Side-chain recognition between a minibinder and a carbohydrate-binding protein

The target is a carbohydrate-binding protein from Eubacteriales, possibly a single domain of it: MKQPYERNGVIVEPVVVKNGDNVTITYDGLLARSGAEHVYLHIGEGSNFTNVRDIRMEKVGDKKFKATVHVAPTSETVNFCFKDCANNWDNNYGKNYVLETPYKLY

The starting binder has 79 residues: MTYREFRALSIHHRERLSGRSRRVIEDDVRAFVARRPGLLVEFLPVPDPPDHSRRALDVFLYDPRDERNFVFTIPLPPD

Predicted complex (target, then binder):
Amino acid sequence: MKQPYERNGVIVEPVVVKNGDNVTITYDGLLARSGAEHVYLHIGEGSNFTNVRDIRMEKVGDKKFKATVHVAPTSETVNFCFKDCANNWDNNYGKNYVLETPYKLY
Amino acid sequence: MTYREFRALSIHHRERLSGRSRRVIEDDVRAFVARRPGLLVEFLPVPDPPDHSRRALDVFLYDPRDERNFVFTIPLPPD
């Protein structure tokens, strides 16, 4: 599977989110490499981040973080970004991180 | 620049500059960066932050000595 954000230090599994999937996000990007001790996943539905959750990511290695979240998308996309404890955001340069959620799997 | 130094710097700048105009913030940060040889800065306005907080300015710092990037956010005035 091709990773859409590997260059940002963001790995998603799966890259195509079916209704009711668990999505695993692994992060070693901007906040982690700058030295943040804690990273939070900010994840919601659509570009407006509806039904948003803030999840403290598990540190799984030196400068590497992971979270698994259950998503039941009510929108065509799942949007997410990352935050440290000092209220600084890795928001993919204002675009956020976006996963397509196929409307119907035919 | 260490993360501890960056964290202290980001808190200081946010406290002092929050709610100031974009131009004032950029001029102030550029002056700070100019006193730090090799430190580079870029700015990105964020009109609709992910938590729907007040519009803001992202400040990206790059330290070429250790090839580290940092980001911090300064709130802008309300529309």

The site on the target includes a helical stretch with L30 and S34, a segment from D84 to W89, and loops bearing N48, F49, N91 and Y93. The binder faces it with its first helix, three strands and a loop. All structures and binding effects described here come from computation, not experiment. Each variant is made from the reference, the best design so far, and compared with it.

V71I lengthens a valine in the binder's third strand that rests against target L30. Predicted affinity falls sharply. No reliable bound arrangement emerges, and one inference is that this hydrophobic contact has little room for extra bulk.

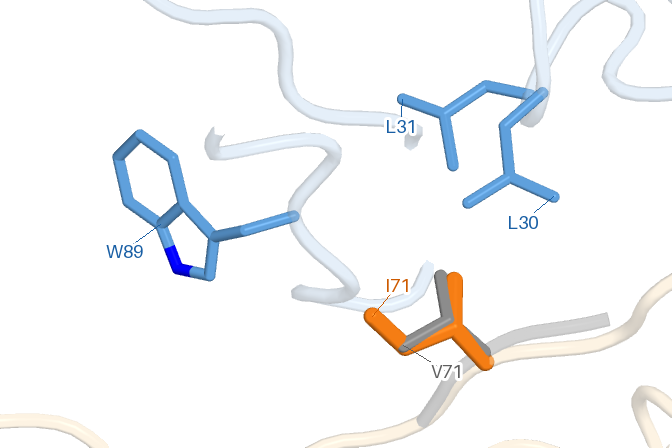
V71I overlaid on the earlier pose near target L30, L31 and W89, with the old side chain gray, the new one orange and target residues blue. In every panel, a dashed line is a polar contact in that particular model; the text goes by what most predictions agree on, which may be fewer bonds.

H52N/N69H replaces a loop histidine that lies against target N48 and hydrogen-bonds to its backbone, along with a third-strand asparagine that grazes target L30 and S34. The pair is predicted to impair binding severely. The binder's placement becomes uncertain, and neither mutation can be singled out.

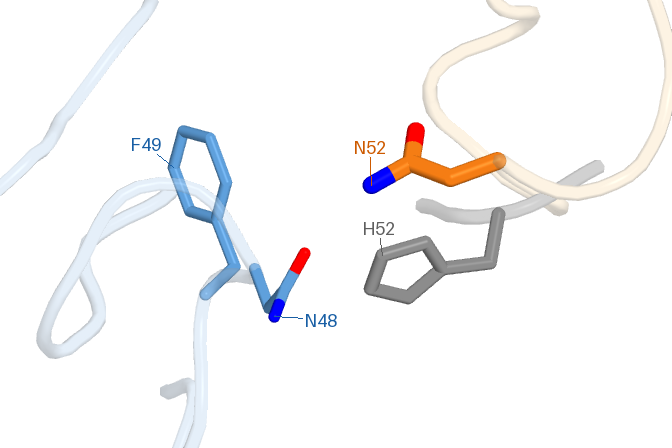
H52N overlaid on the earlier pose beside target N48 and F49.

V46E puts a carboxylate in the first strand, where valine only brushes target N91. Predicted affinity decreases greatly. There is no dependable model of the complex, but stripping water from a charged group at the interface may be costly.

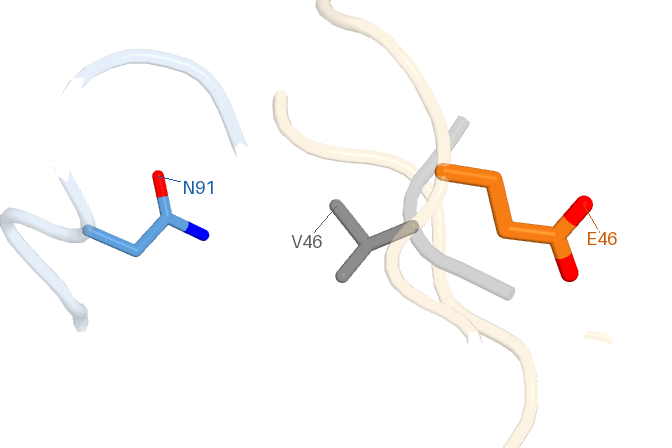
V46E overlaid on the earlier pose near target N91.

R14Q/D51Q removes two charges. The arginine, in the first helix, hydrogen-bonds to target N88 and the backbone of A86, while the loop aspartate leans on target W89. The combination is predicted to be very damaging and yields no well-defined complex. Glutamine may lack the reach to replace arginine's bonds, though D51Q could also be responsible.

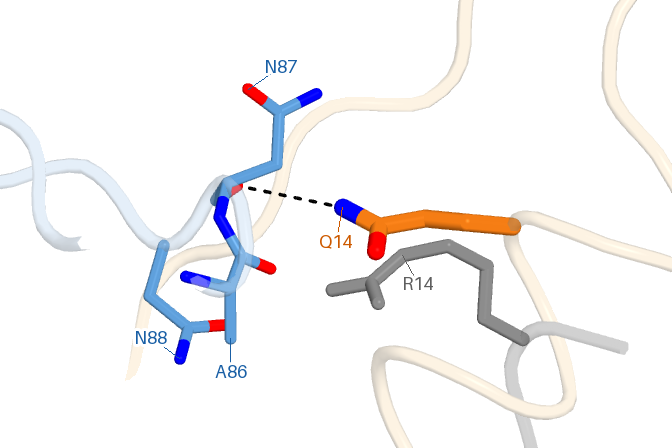
R14Q with target A86, N87 and N88.

T73N exchanges a third-strand threonine that makes only glancing contact with target N87, N88 and W89. Predicted affinity rises substantially, and this variant becomes the reference. The asparagine lies against target W89 and hydrogen-bonds to its backbone, probably because its amide reaches farther than threonine's hydroxyl. The first helix also engages more fully: binder Y3 bonds to target D84, while binder F6 and S10 meet target N88.

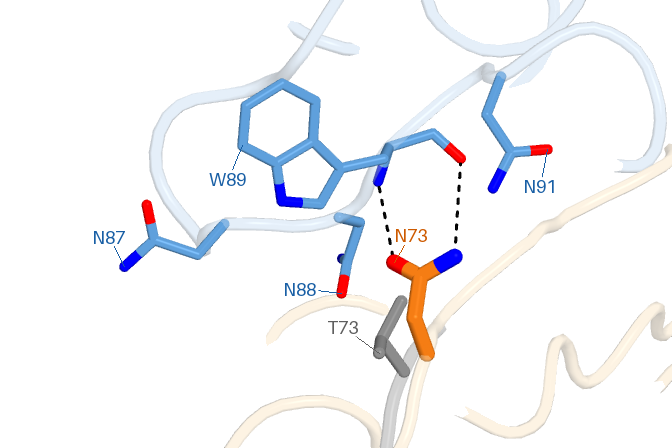
T73N with target N87, N88, W89 and N91.

Y3H/H52Y swaps two rings. The first-helix tyrosine covers target S34, G35 and A36 and bonds to D84; the histidine touches target N48 and F49 and bonds to the N48 backbone. Predicted affinity drops steeply, with no trustworthy pose. A shorter residue at position 3 may fail to reach target D84, but the two effects cannot be separated.

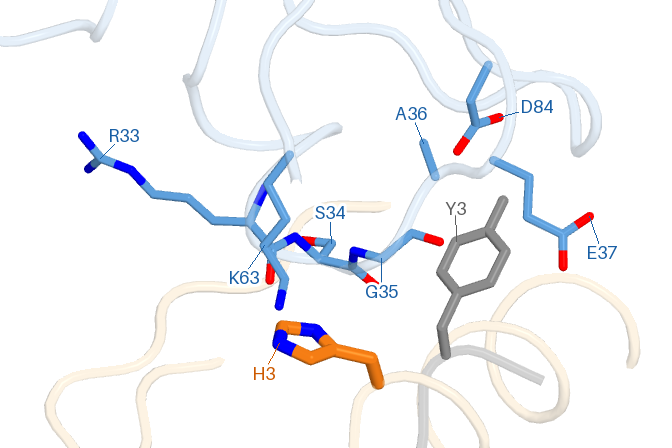
Y3H near target S34, G35, A36 and D84.

F60I alters a second-strand phenylalanine that spans target L30 and Y93. It is predicted to weaken binding markedly. Isoleucine keeps only the Y93 contact, suggesting that the ring is needed to bridge the two hydrophobic side chains. In the loop, binder P50 loses target H42 and C81, and binder D51 loses target W89.

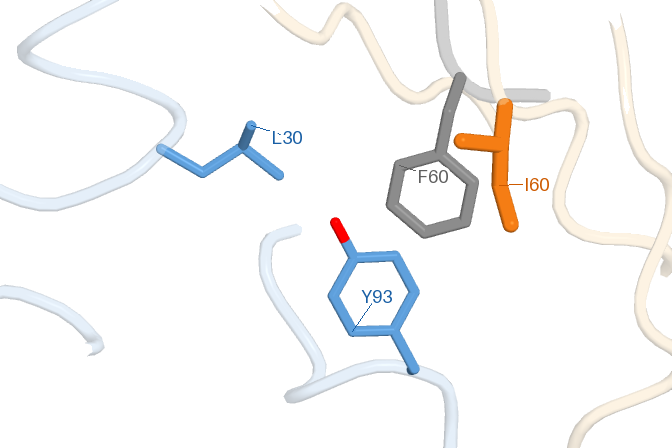
F60I with target L30 and Y93.

V46L enlarges the first-strand valine, which in this reference sits against target G94. A large decrease in predicted affinity follows. Leucine touches target Y93 as well as G94, while the same loop contacts disappear. The position may suit valine's compact shape better than a longer chain, despite the added contact.

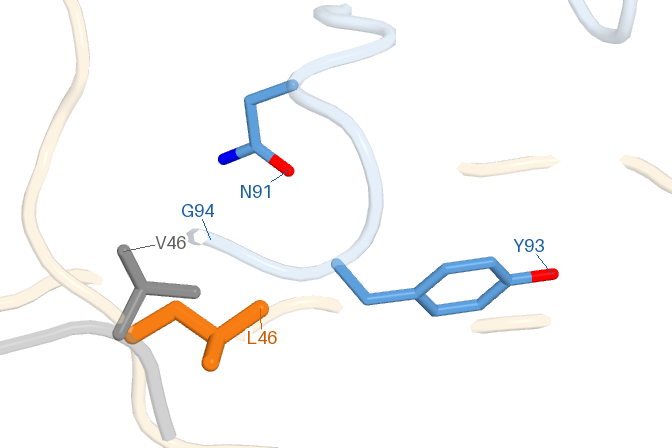
V46L with target N91, Y93 and G94.

P50D/V71L changes the valine beside target L30 and a loop proline that nestles among target F49, C81, W89 and N91, its backbone bonded to H42. The variant is predicted to be highly damaging, and its binding mode is unresolved. A charge among largely nonpolar neighbors and renewed crowding at position 71 are both plausible causes.

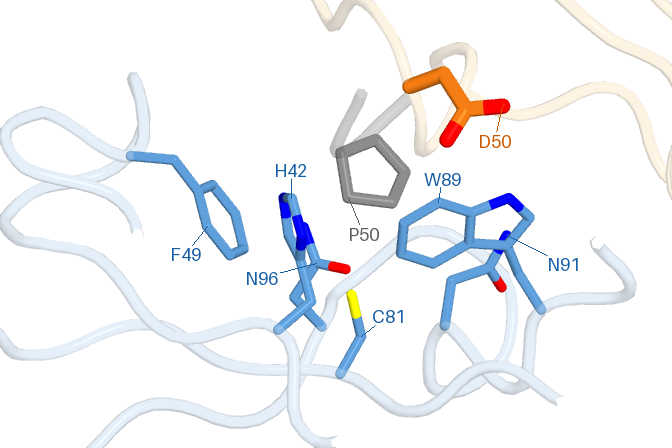
P50D overlaid on the earlier pose among target H42, F49, C81, W89 and N91.

D28Y replaces an aspartate in the binder's second helix that has no persistent contact with the target. Predicted affinity falls a long way, and the binder finds no convincing position. Interface contacts do not explain this; an effect on the binder's own fold is possible.

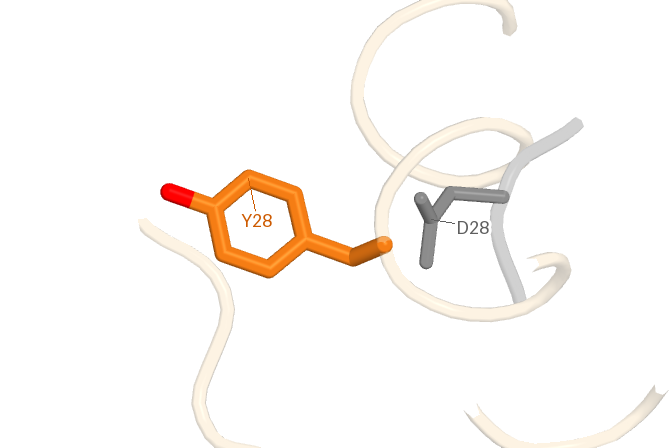
D28Y overlaid on the earlier pose, with no target residue near enough to draw.

F6Y adds a hydroxyl to a first-helix ring that rests on target N88. The mutation is predicted to be tolerated, with essentially no change, so the reference stands. Tyrosine gains a hydrogen bond to target N88 and a contact with S34. These may be offset by losses, including the bonds from binder Y3 to target D84 and from binder H52 to target N48.

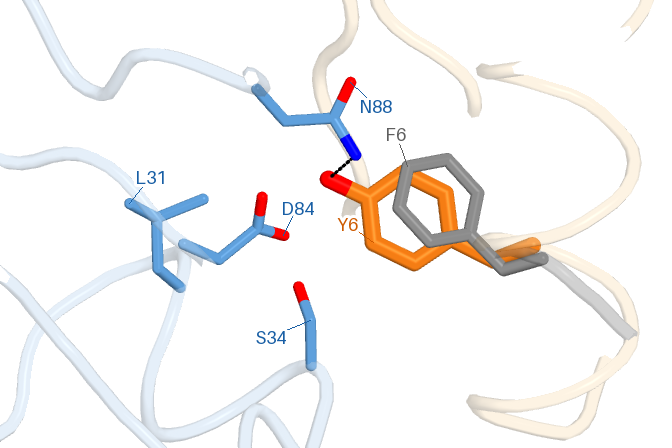
F6Y with target L31, S34, D84 and N88.

F72Y makes the same substitution in the third strand, at another ring touching target N88. Here predicted affinity decreases sharply. Tyrosine retains the contact but forms no new hydrogen bond to the target, so its hydroxyl may be poorly accommodated. Binder P50 and D51 again give up contacts.

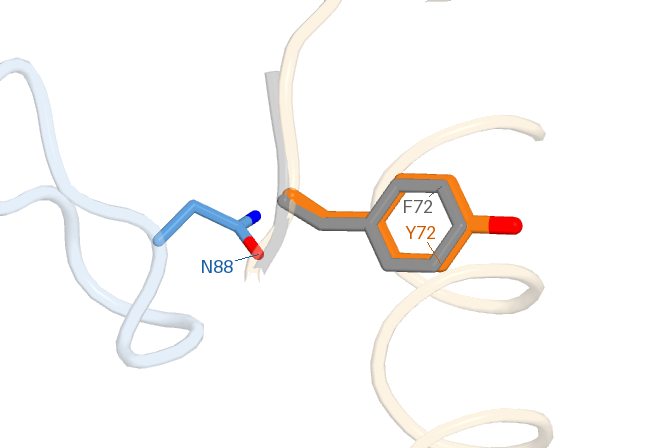
F72Y beside target N88.

H52Q/N69E revisits the histidine at target N48 and F49 and the asparagine that skims target L30 and S34. Predicted affinity increases clearly, and both mutations join T73N in the new reference. Glutamine leaves target N48, keeps F49 and hydrogen-bonds to N96, while glutamate settles against target L30. Their long, flexible chains may make these contacts possible, though neither is tested alone. Binder P47 gains target G94, and binder P49 gains target W89. The P50 and D51 contacts lost in several poorer variants vanish here too, so their loss alone is unlikely to explain those results.

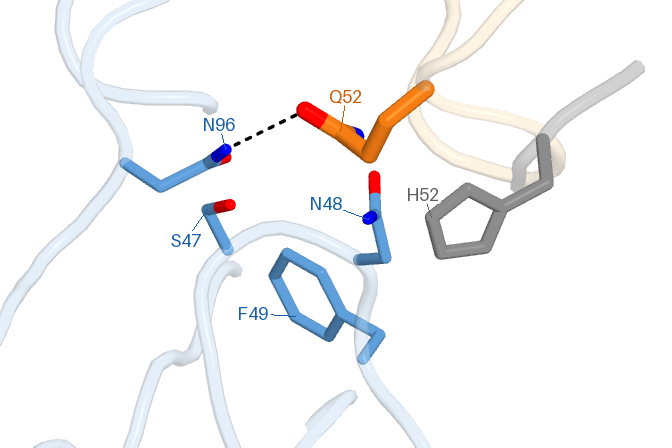
H52Q with target S47, N48, F49 and N96.

F60L/F70W modifies the ring bridging target L30 and Y93 and a third-strand ring lying on target S34. It is predicted to impair binding appreciably. Tryptophan keeps the S34 contact, but leucine, like isoleucine earlier, holds Y93 without L30. This fits a need for the bridging ring, although F70W may contribute.

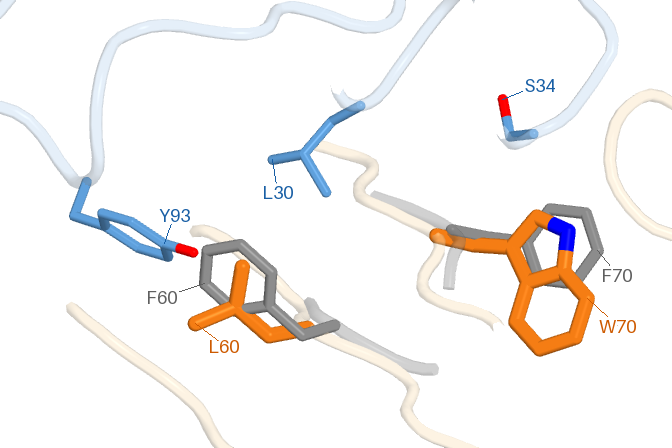
F60L/F70W with target L30, S34 and Y93.

N73T restores the original threonine in place of the asparagine bonded to the backbone of target W89. Predicted affinity falls steeply. Threonine loses the bond and scarcely reaches the tryptophan, which supports a direct role for the amide even with H52Q/N69E present.

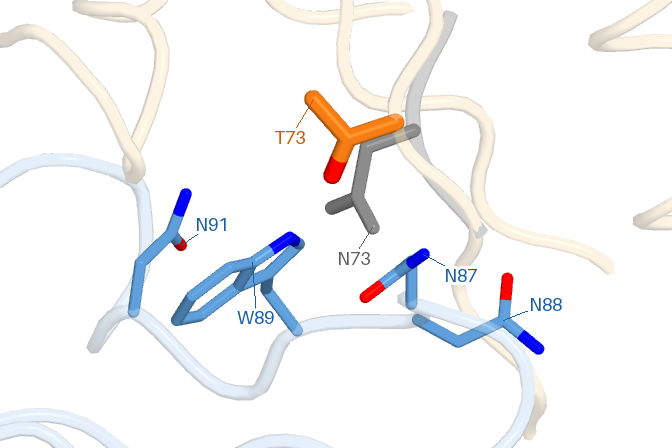
N73T with target N87, N88, W89 and N91.

Y3K/V46T replaces the tyrosine that covers target S34 to A36 and bonds to D84, and the valine against target G94. The pair is predicted to be strongly damaging. Lysine retains only target G35. Threonine hydrogen-bonds to target N91, while binder D58 loses its own bond to that residue. Reduced helix contact and competition for N91 are both possible reasons.

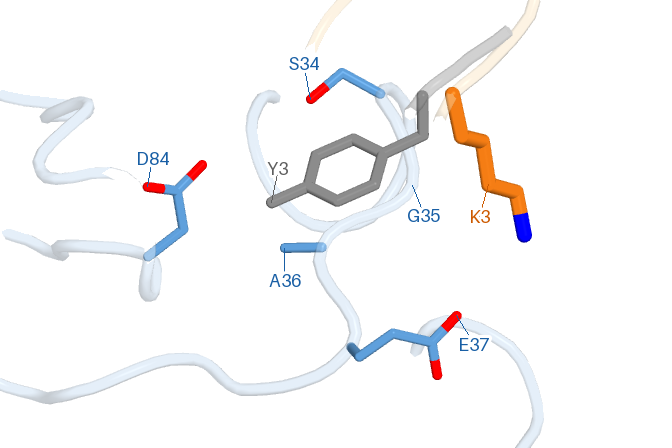
Y3K near target S34, G35, A36 and D84.

The best design overall is H52Q/N69E/T73N, whose predicted binding is much better than that of the starting binder and whose interface is modelled with confidence: MTYREFRALSIHHRERLSGRSRRVIEDDVRAFVARRPGLLVEFLPVPDPPDQSRRALDVFLYDPRDEREFVFNIPLPPD

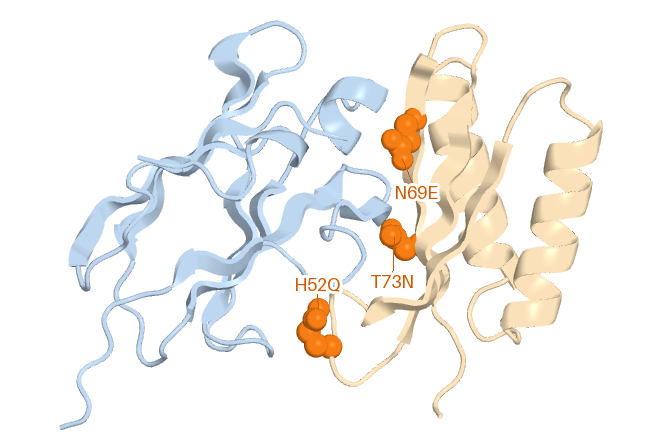
The final complex, with the target pale blue, the binder pale orange and the side chains that differ from the start as orange spheres.

For this target, the predictions most clearly favor asparagine at binder position 73, where an amide can reach the backbone of target W89. They also favor phenylalanine at 60 to span target L30 and Y93, compact valines at 46 and 71 against target G94 and L30, and phenylalanine over tyrosine at 72. Glutamine at 52 and glutamate at 69 are favored as a pair, reaching target N96 and L30. Binder Y3, R14 and P50 appear worth keeping for their contacts with target D84, A86 to N88 and W89, respectively, though each is changed only alongside another residue. Position 6 accepts phenylalanine or tyrosine.

The predictions disfavor extra bulk at binder positions 46 and 71, charge at 46, aliphatic replacements at 60, and tyrosine at 28, even though that position lies away from the target. An added contact or hydrogen bond is best judged together with whatever the rest of the interface gives up.